User:
The target is an EexN family lipoprotein from Flavobacteriales: MKFKLFSIFALAIFATSSCSDPDAWDDEKKQVLIDKCDTEIYDCDCYVKTTVEAFPKAQDYNKTLENESANADAVEAYYQKLDGCMTE
The binder is a nanobody, numbered straight along its chain: DVQLVESGGGVVQPGGSLRLSCVASGYLMWWMDKGWYRQAPGKEREKVAHIAVGETQNYADSAKGRFTISRDESKNTVYLQMNSLRPEDTAAYYCRAERISVFQVYWGQGTLVTVSS

Folding the sequences together gives this model.
């Protein structure tokens, strides 16, 4: 009887060790960037690379851009880097 | 709910000047890529001038040296100063803005520019 609780406990330990990093730029989060990018104005591969470099933690990208005026210095610096991704 | 309203179009003689204005409401022009496009009858719409949020400016070859894009942040407005106007500049001129954070595009209704004797 008590050993079955041990198996459940061990499974919970493995589950905690396999959690994805919510800060990581995985393929799904990068695909969201690609999908919204305006291909008429930007090189969207450049846009994704620049974004990941400017915000190494994916959660910081969302938090920073949710309030541009409260984060004006960071947002302005990021948008200036994106100018380098504009196509003709 | 972003809205763009152009003004300043009209009829002018060759060699004349006009200044177009585009006022935004509902969002700060500061946080948008903004520019001017035009469409002459029977032609595709073309970019005339663009100023990015990072302040990089870009002009079509047909506009270089004659047209100047500028902005006034206190009035939430982008301008197109058009000098040395030619009959081929006759077109409907459209303000375009894009919110970079979400890549949402907004267009004005257009203002007509006619260059004729």
């Amino acid at each position: 009887m008590k050993f079955k609780l041990f198996s459940i406990f061990a499974l919970a330990i493995f589950a905690t060790s396999s959690c994805s990093d919510p800060d990581a730029w995985d393929d799904e989060k990068k695909q969201v960037l690609i999908d919204k990018c305006d291909t008429e104005i930007y090189d969207c591969d450049c846009y994704v690379k620049t974004t990941v470099e400017a915000f190494p933690k994916a959660q910081d990208y969302n938090k920073t851009l949710e309030n541009e005026s409260a984060n004006a210095d960071a947002v302005e610096a990021y948008y200036q880097k994106l100018d380098g991704c504009m196509t003709e | 709910d972003v809205q763009l309203v152009e003004s300043g179009g009209g009829v002018v003689q060759p060699g004349g000047s006009l200044r177009l204005s585009c006022v935004a409401s509902g969002y700060l022009m500061w946080w948008m890529d903004k520019g001017w496009y035009r469409q002459a009858p029977g032609k595709e719409r073309e970019k005339v001038a663009h100023i990015a949020v990072g302040e990089t400016q870009n002009y079509a070859d047909s506009a270089k040296g004659r047209f100047t894009i500028s902005r006034d942040e206190s009035k939430n407005t982008v301008y197109l100063q058009m000098n040395s106007l030619r009959p081929e500049d006759t077109a409907a001129y459209y303000c375009r803005a894009e919110r970079i954070s979400v890549f949402q595009v907004y267009w004005g209704q257009g203002t007509l520019v006619t260059v004729s004797s």
All structures and outcomes here are computed predictions, with no experiment behind them. Start with V53A, in CDR2, where Val53 packs on the target's Tyr79. Weaker or stronger: the binder with this change?

Advisor:
Much weaker, by prediction, so the starting design remains the reference. Ala53 still touches Tyr79, but it is smaller and probably covers less of that ring. Nearby, Trp30 loses its hydrogen bond to the target's Glu76, and Trp31 no longer packs on that residue.

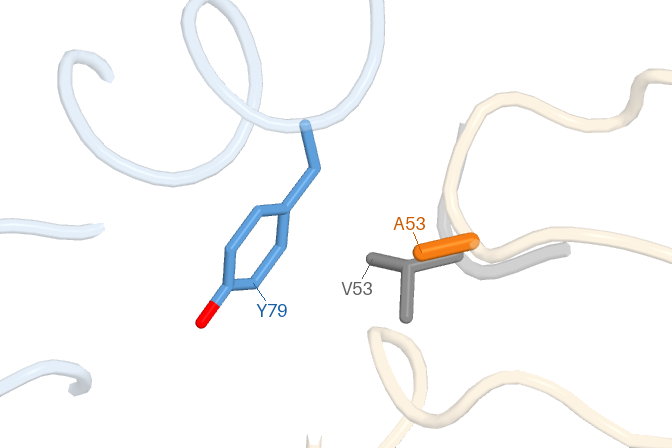
V53A: the old side chain is gray, the new one orange, and the target's Tyr79 blue. Here and below, any dashes link polar atoms that lie close in one sampled model; only those that persist from model to model count as bonds in the text.

User:
Next is D33S in CDR1. Asp33 hydrogen-bonds to the target's Tyr42. If you can, please tell me: does the design become less sticky toward the target?

Advisor:
Yes, much less sticky in the predictions, and the reference stays put. Ser33 has no steady contact with the target, so the bond to Tyr42 goes. Tyr27 and Trp30 also lose hydrogen bonds, to Glu68 and Glu76. Serine is short as well as uncharged, which may leave it unable to replace what Asp33 did.

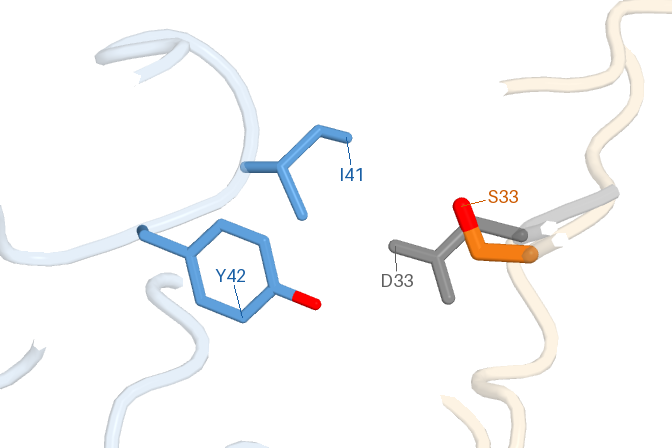
D33S, with the target's Ile41 and Tyr42 drawn.

User:
Now Y27F, also in CDR1, which removes only a hydroxyl. Tyr27 hydrogen-bonds to the target's Glu68. Compared with the reference, is binding improved?

Advisor:
No, predicted binding declines, and the change is dropped. Phenylalanine cannot make that side-chain hydrogen bond, and Phe27 keeps no steady target contact. The binder's Arg99 gains a salt bridge with Glu68, but this evidently doesn't make up for the loss.

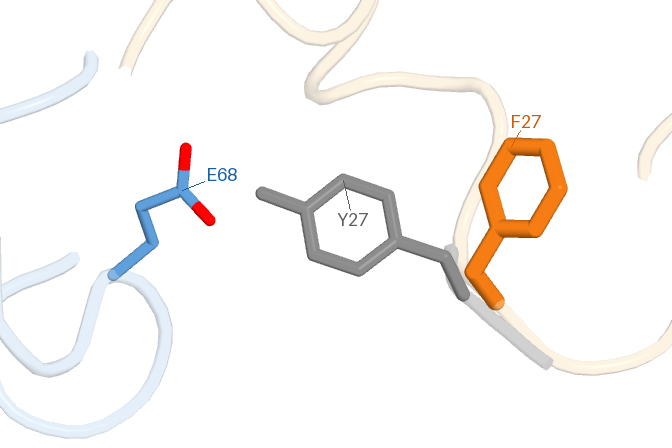
Y27F beside the target's Glu68.

User:
What about W31F? Trp31 sits in CDR1 and packs on the target's Glu68, Ala72, Val75, Glu76 and Tyr79. Does the change render the binder less effective?

Advisor:
Yes, far less effective as modelled, so Trp31 stays. Phe31 keeps four of those five neighbors and loses Glu76. It is still aromatic but smaller, so the likely cost is buried surface: this position seems to need the full size of tryptophan.

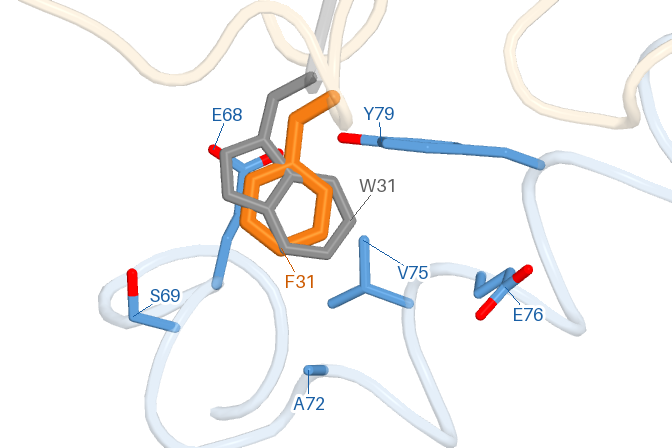
W31F against the target's Glu68, Ala72, Val75, Glu76 and Tyr79.

User:
On to CDR3 and F103Q. Phe103 packs on the target's Lys36, Cys37, Asp38, Tyr42 and Tyr47. Weaker or stronger?

Advisor:
Much weaker, according to the predictions, and the reference is unchanged. The model doesn't settle on a reliable placement for this design, so there are no new contacts to read. A plausible reason is polarity: glutamine is a poor substitute for a greasy aromatic ring among these neighbors.

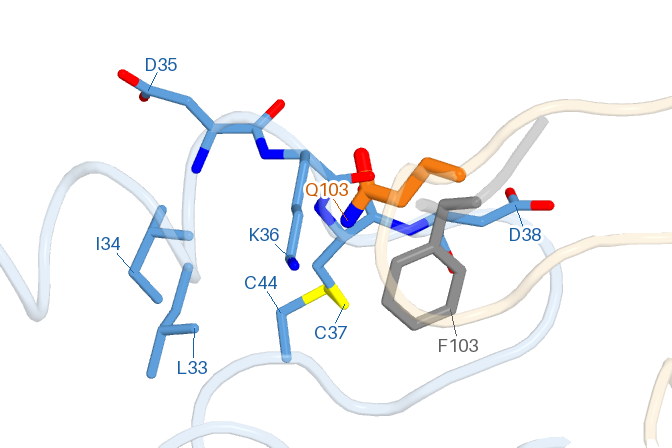
F103Q, laid onto the earlier design's pose, near the target's Lys36, Cys37 and Asp38.

User:
Then S101R, two residues earlier in CDR3. The backbone of Ser101 hydrogen-bonds to the target's Lys36 and Tyr79. Does the design become less sticky?

Advisor:
Yes, by a wide margin in the predictions, so Ser101 is kept. Again the binding pose can't be trusted. Arginine has a backbone too, so the trouble more likely comes from its long, charged side chain, which may not fit where serine did.

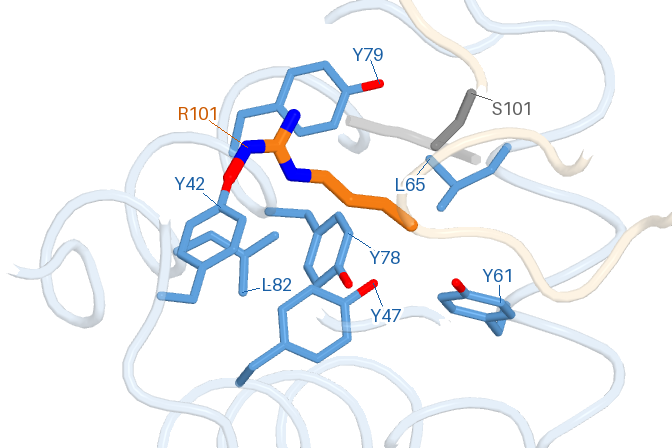
S101R, with the target's Tyr42, Tyr47, Leu65 and Tyr79 among the residues drawn.

User:
Back to position 103 with F103L, which stays greasy but gives up the ring. When compared with the reference, has binding improved?

Advisor:
No, predicted binding declines sharply, and Phe103 remains. The placement is uncertain here as well. Since leucine is hydrophobic, greasiness alone doesn't appear to be enough; the shape or reach of the side chain probably matters too.

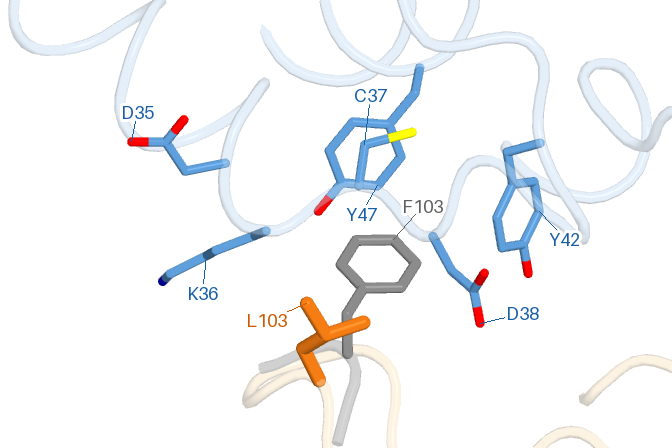
F103L near the target's Lys36, Cys37, Asp38, Tyr42 and Tyr47.

User:
I100W enlarges another CDR3 residue. Ile100 packs on the target's Tyr42 and Tyr79. Is the binder less effective with tryptophan there?

Advisor:
Yes, far less effective in the computed ranking, and the starting design is still the reference. No dependable pose emerges. Tryptophan could in principle stack on tyrosines, so its bulk is the likelier problem.

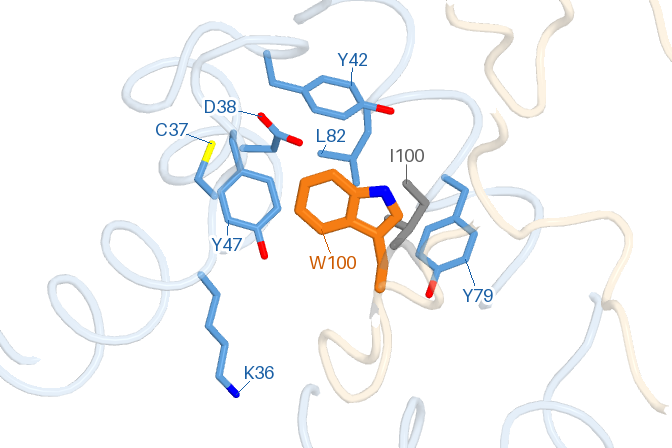
I100W, with the target's Tyr42, Tyr79 and Leu82 among the residues drawn.

User:
A52G goes the other way and trims a CDR2 side chain. Ala52 packs on the target's Met86. Weaker or stronger?

Advisor:
Stronger, the predictions say, so the A52G design becomes the reference. The contacts don't clearly explain it. Gly52 makes only slight contact with Met86 and Asp83, Trp30 loses its contacts with Glu76, and Ile100 loses Tyr42. In return, the binder's Tyr37 gains a hydrogen bond to the target's Glu40. Perhaps the smaller residue lets the interface settle differently.

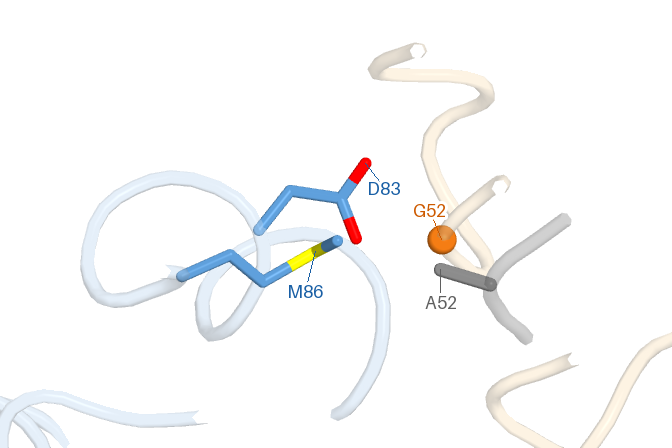
A52G beside the target's Asp83 and Met86.

User:
On that new reference, try G54D, also in CDR2. The backbone of Gly54 hydrogen-bonds to the target's Asp83. Does the change make the design less sticky?

Advisor:
Yes, much less sticky as predicted, so Gly54 stays. The pose is no longer reliable. Aspartate brings a negative charge to a spot beside the target's own Asp83, and repulsion is a reasonable suspect, along with the added bulk.

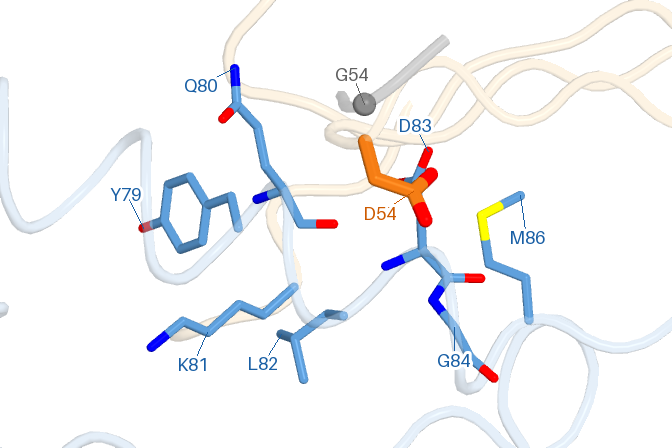
G54D, laid onto the earlier design's pose, with the target's Asp83 and Met86 among the residues drawn.

User:
Position 103 again, now F103M. Methionine is greasy, long and flexible. Has binding improved over the reference?

Advisor:
No, it is predicted to be on a par, and the A52G design remains the reference. Met103 keeps Lys36 and Asp38 but loses Cys37, Tyr42 and Tyr47. Elsewhere, the binder's Lys47 gains a hydrogen bond to the backbone of Glu40, while Asp33 loses its bond to Tyr42. Methionine's length may let it stand in for the ring.

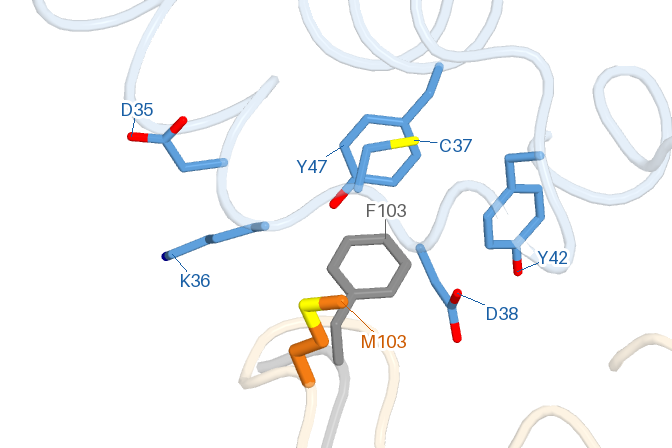
F103M near the target's Lys36, Cys37, Asp38, Tyr42 and Tyr47.

User:
E98Y is next, in CDR3. Glu98 packs on the target's Asp38, with two like charges close together. Does tyrosine render the binder less effective?

Advisor:
No, more effective in the predictions, and E98Y joins A52G in the reference. Tyr98 packs on Asp38, Ile41 and Tyr42, and its side chain hydrogen-bonds to the backbone of Lys36. Removing a negative charge from beside Asp38 while adding an aromatic surface probably helps, even though Arg96 loses a salt bridge with Glu40.

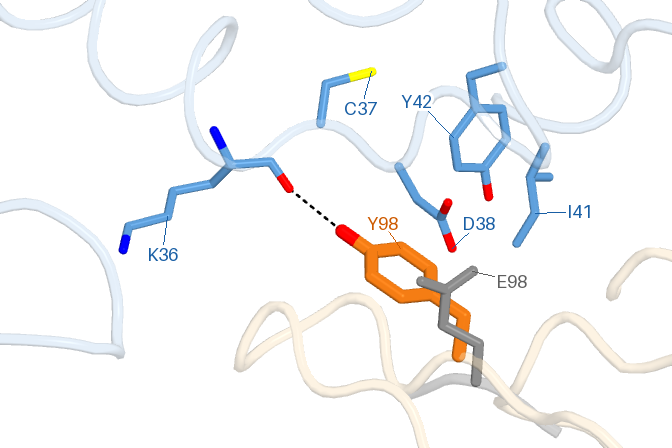
E98Y with the target's Lys36, Asp38, Ile41 and Tyr42.

User:
With both changes in place, take I100L. Ile100 now packs on the target's Tyr79 and Leu82. Weaker or stronger?

Advisor:
Neither: the two are predicted to be about equal, so Ile100 is kept. Leu100 holds Tyr79 and Leu82 and also touches Tyr42. The two side chains are similar in size and greasiness, which fits the even result.

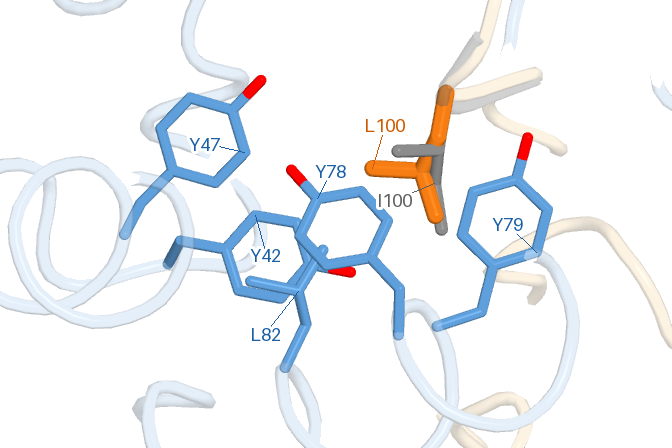
I100L with the target's Tyr42, Tyr79 and Leu82.

User:
R99W, also in CDR3, replaces a positive charge. Arg99 forms a salt bridge with the target's Glu68. Is the design less sticky with tryptophan?

Advisor:
Yes, less sticky by prediction, and the reference holds. Trp99 still hydrogen-bonds to Glu68, but it is uncharged and can't form the salt bridge. Tyr27 also stops packing on Glu68. Losing the charge pairing is the likeliest cost.

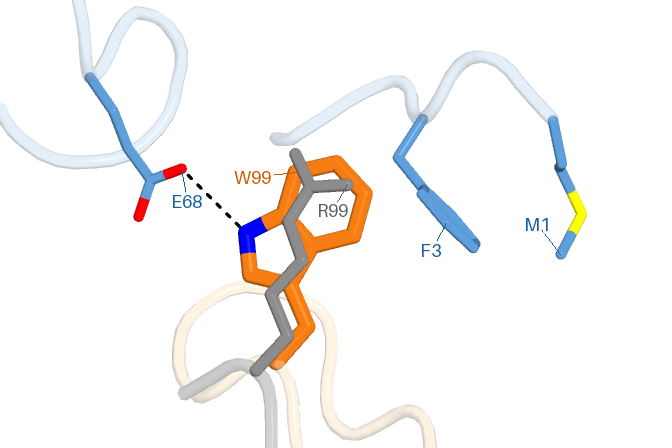
R99W beside the target's Glu68.

User:
Now N58Q in CDR2, which lengthens the side chain by one carbon. Asn58 hydrogen-bonds to the backbone of the target's Thr87 and packs on Glu88. Is binding better than the reference's?

Advisor:
No, the computed result is level, so Asn58 stays. Gln58 keeps the bond to Thr87, adds one to the backbone of Met86, and packs on Met86 instead of Glu88. The binder's Lys64 loses its salt bridge with Glu88, so gains and losses may cancel.

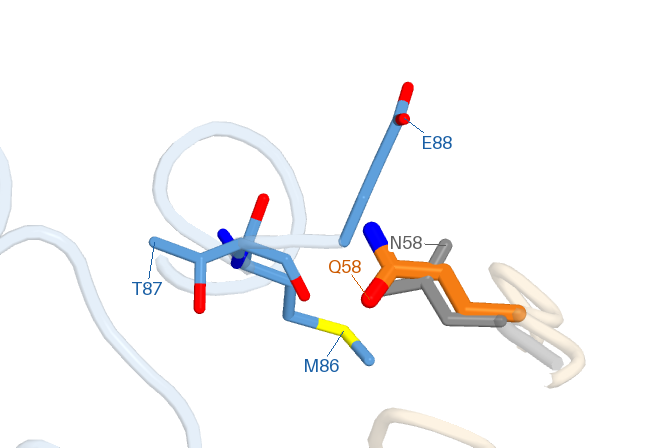
N58Q with the target's Met86, Thr87 and Glu88.

User:
Return to position 33 with D33V. In this reference Asp33 packs on the target's Ile41, hydrogen-bonds to Tyr42 and sits near Asp83, a like charge. Does valine make the binder less effective?

Advisor:
No, more effective as modelled, and D33V is carried forward. Val33 gives up the bond to Tyr42 but still packs on Ile41. A greasy side chain suits that neighbor, and the like charge near Asp83 is gone. Serine also removed the charge, but it made no steady contact and was tested on the starting design.

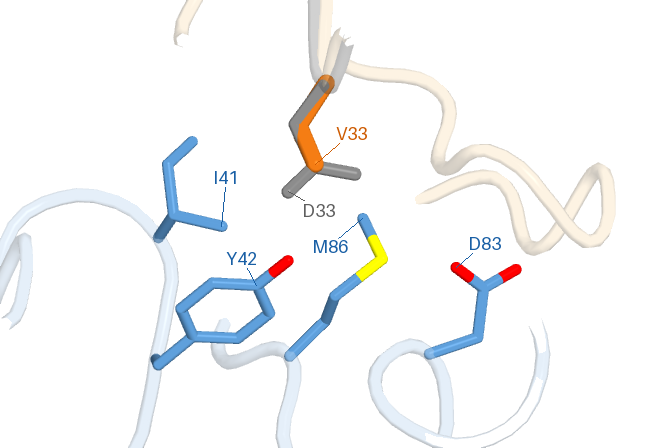
D33V with the target's Ile41, Tyr42 and Asp83.

User:
Which design is best overall, and what does this target want from a binder?

Advisor:
The best is the last one, which combines A52G, E98Y and D33V and is predicted to bind far more strongly than the start: DVQLVESGGGVVQPGGSLRLSCVASGYLMWWMVKGWYRQAPGKEREKVAHIGVGETQNYADSAKGRFTISRDESKNTVYLQMNSLRPEDTAAYYCRAYRISVFQVYWGQGTLVTVSS

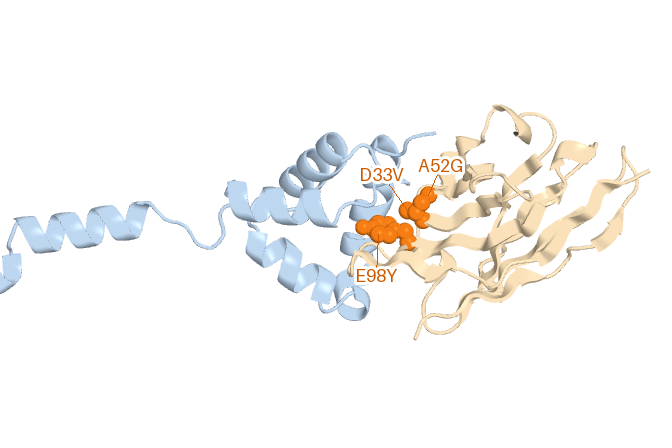
The whole final complex, with the target pale blue, the binder pale orange, and the side chains that differ from the start as orange spheres.

The predictions favor a greasy, aromatic core edged with positive charge. In CDR1, keep Trp31 at full size and Tyr27 with its hydroxyl; valine does well at 33, though serine failed there on an earlier reference. In CDR2, valine at 53 covers Tyr79 better than alanine, glycine suits 52 for reasons that remain unclear, and 54 should stay glycine beside Asp83. Either asparagine or glutamine serves at 58.

In CDR3, 98 favors tyrosine over glutamate, 99 wants arginine for Glu68, and 100 takes isoleucine or leucine but not tryptophan. Serine is the safer choice at 101, where arginine fails. At 103, phenylalanine works and methionine matches it on the A52G design, while leucine and glutamine fail on the starting one.

Above all, avoid placing new negative charge near the target's acidic residues, such as Asp38 and Asp83, and avoid forcing bulk into the tight CDR3 positions.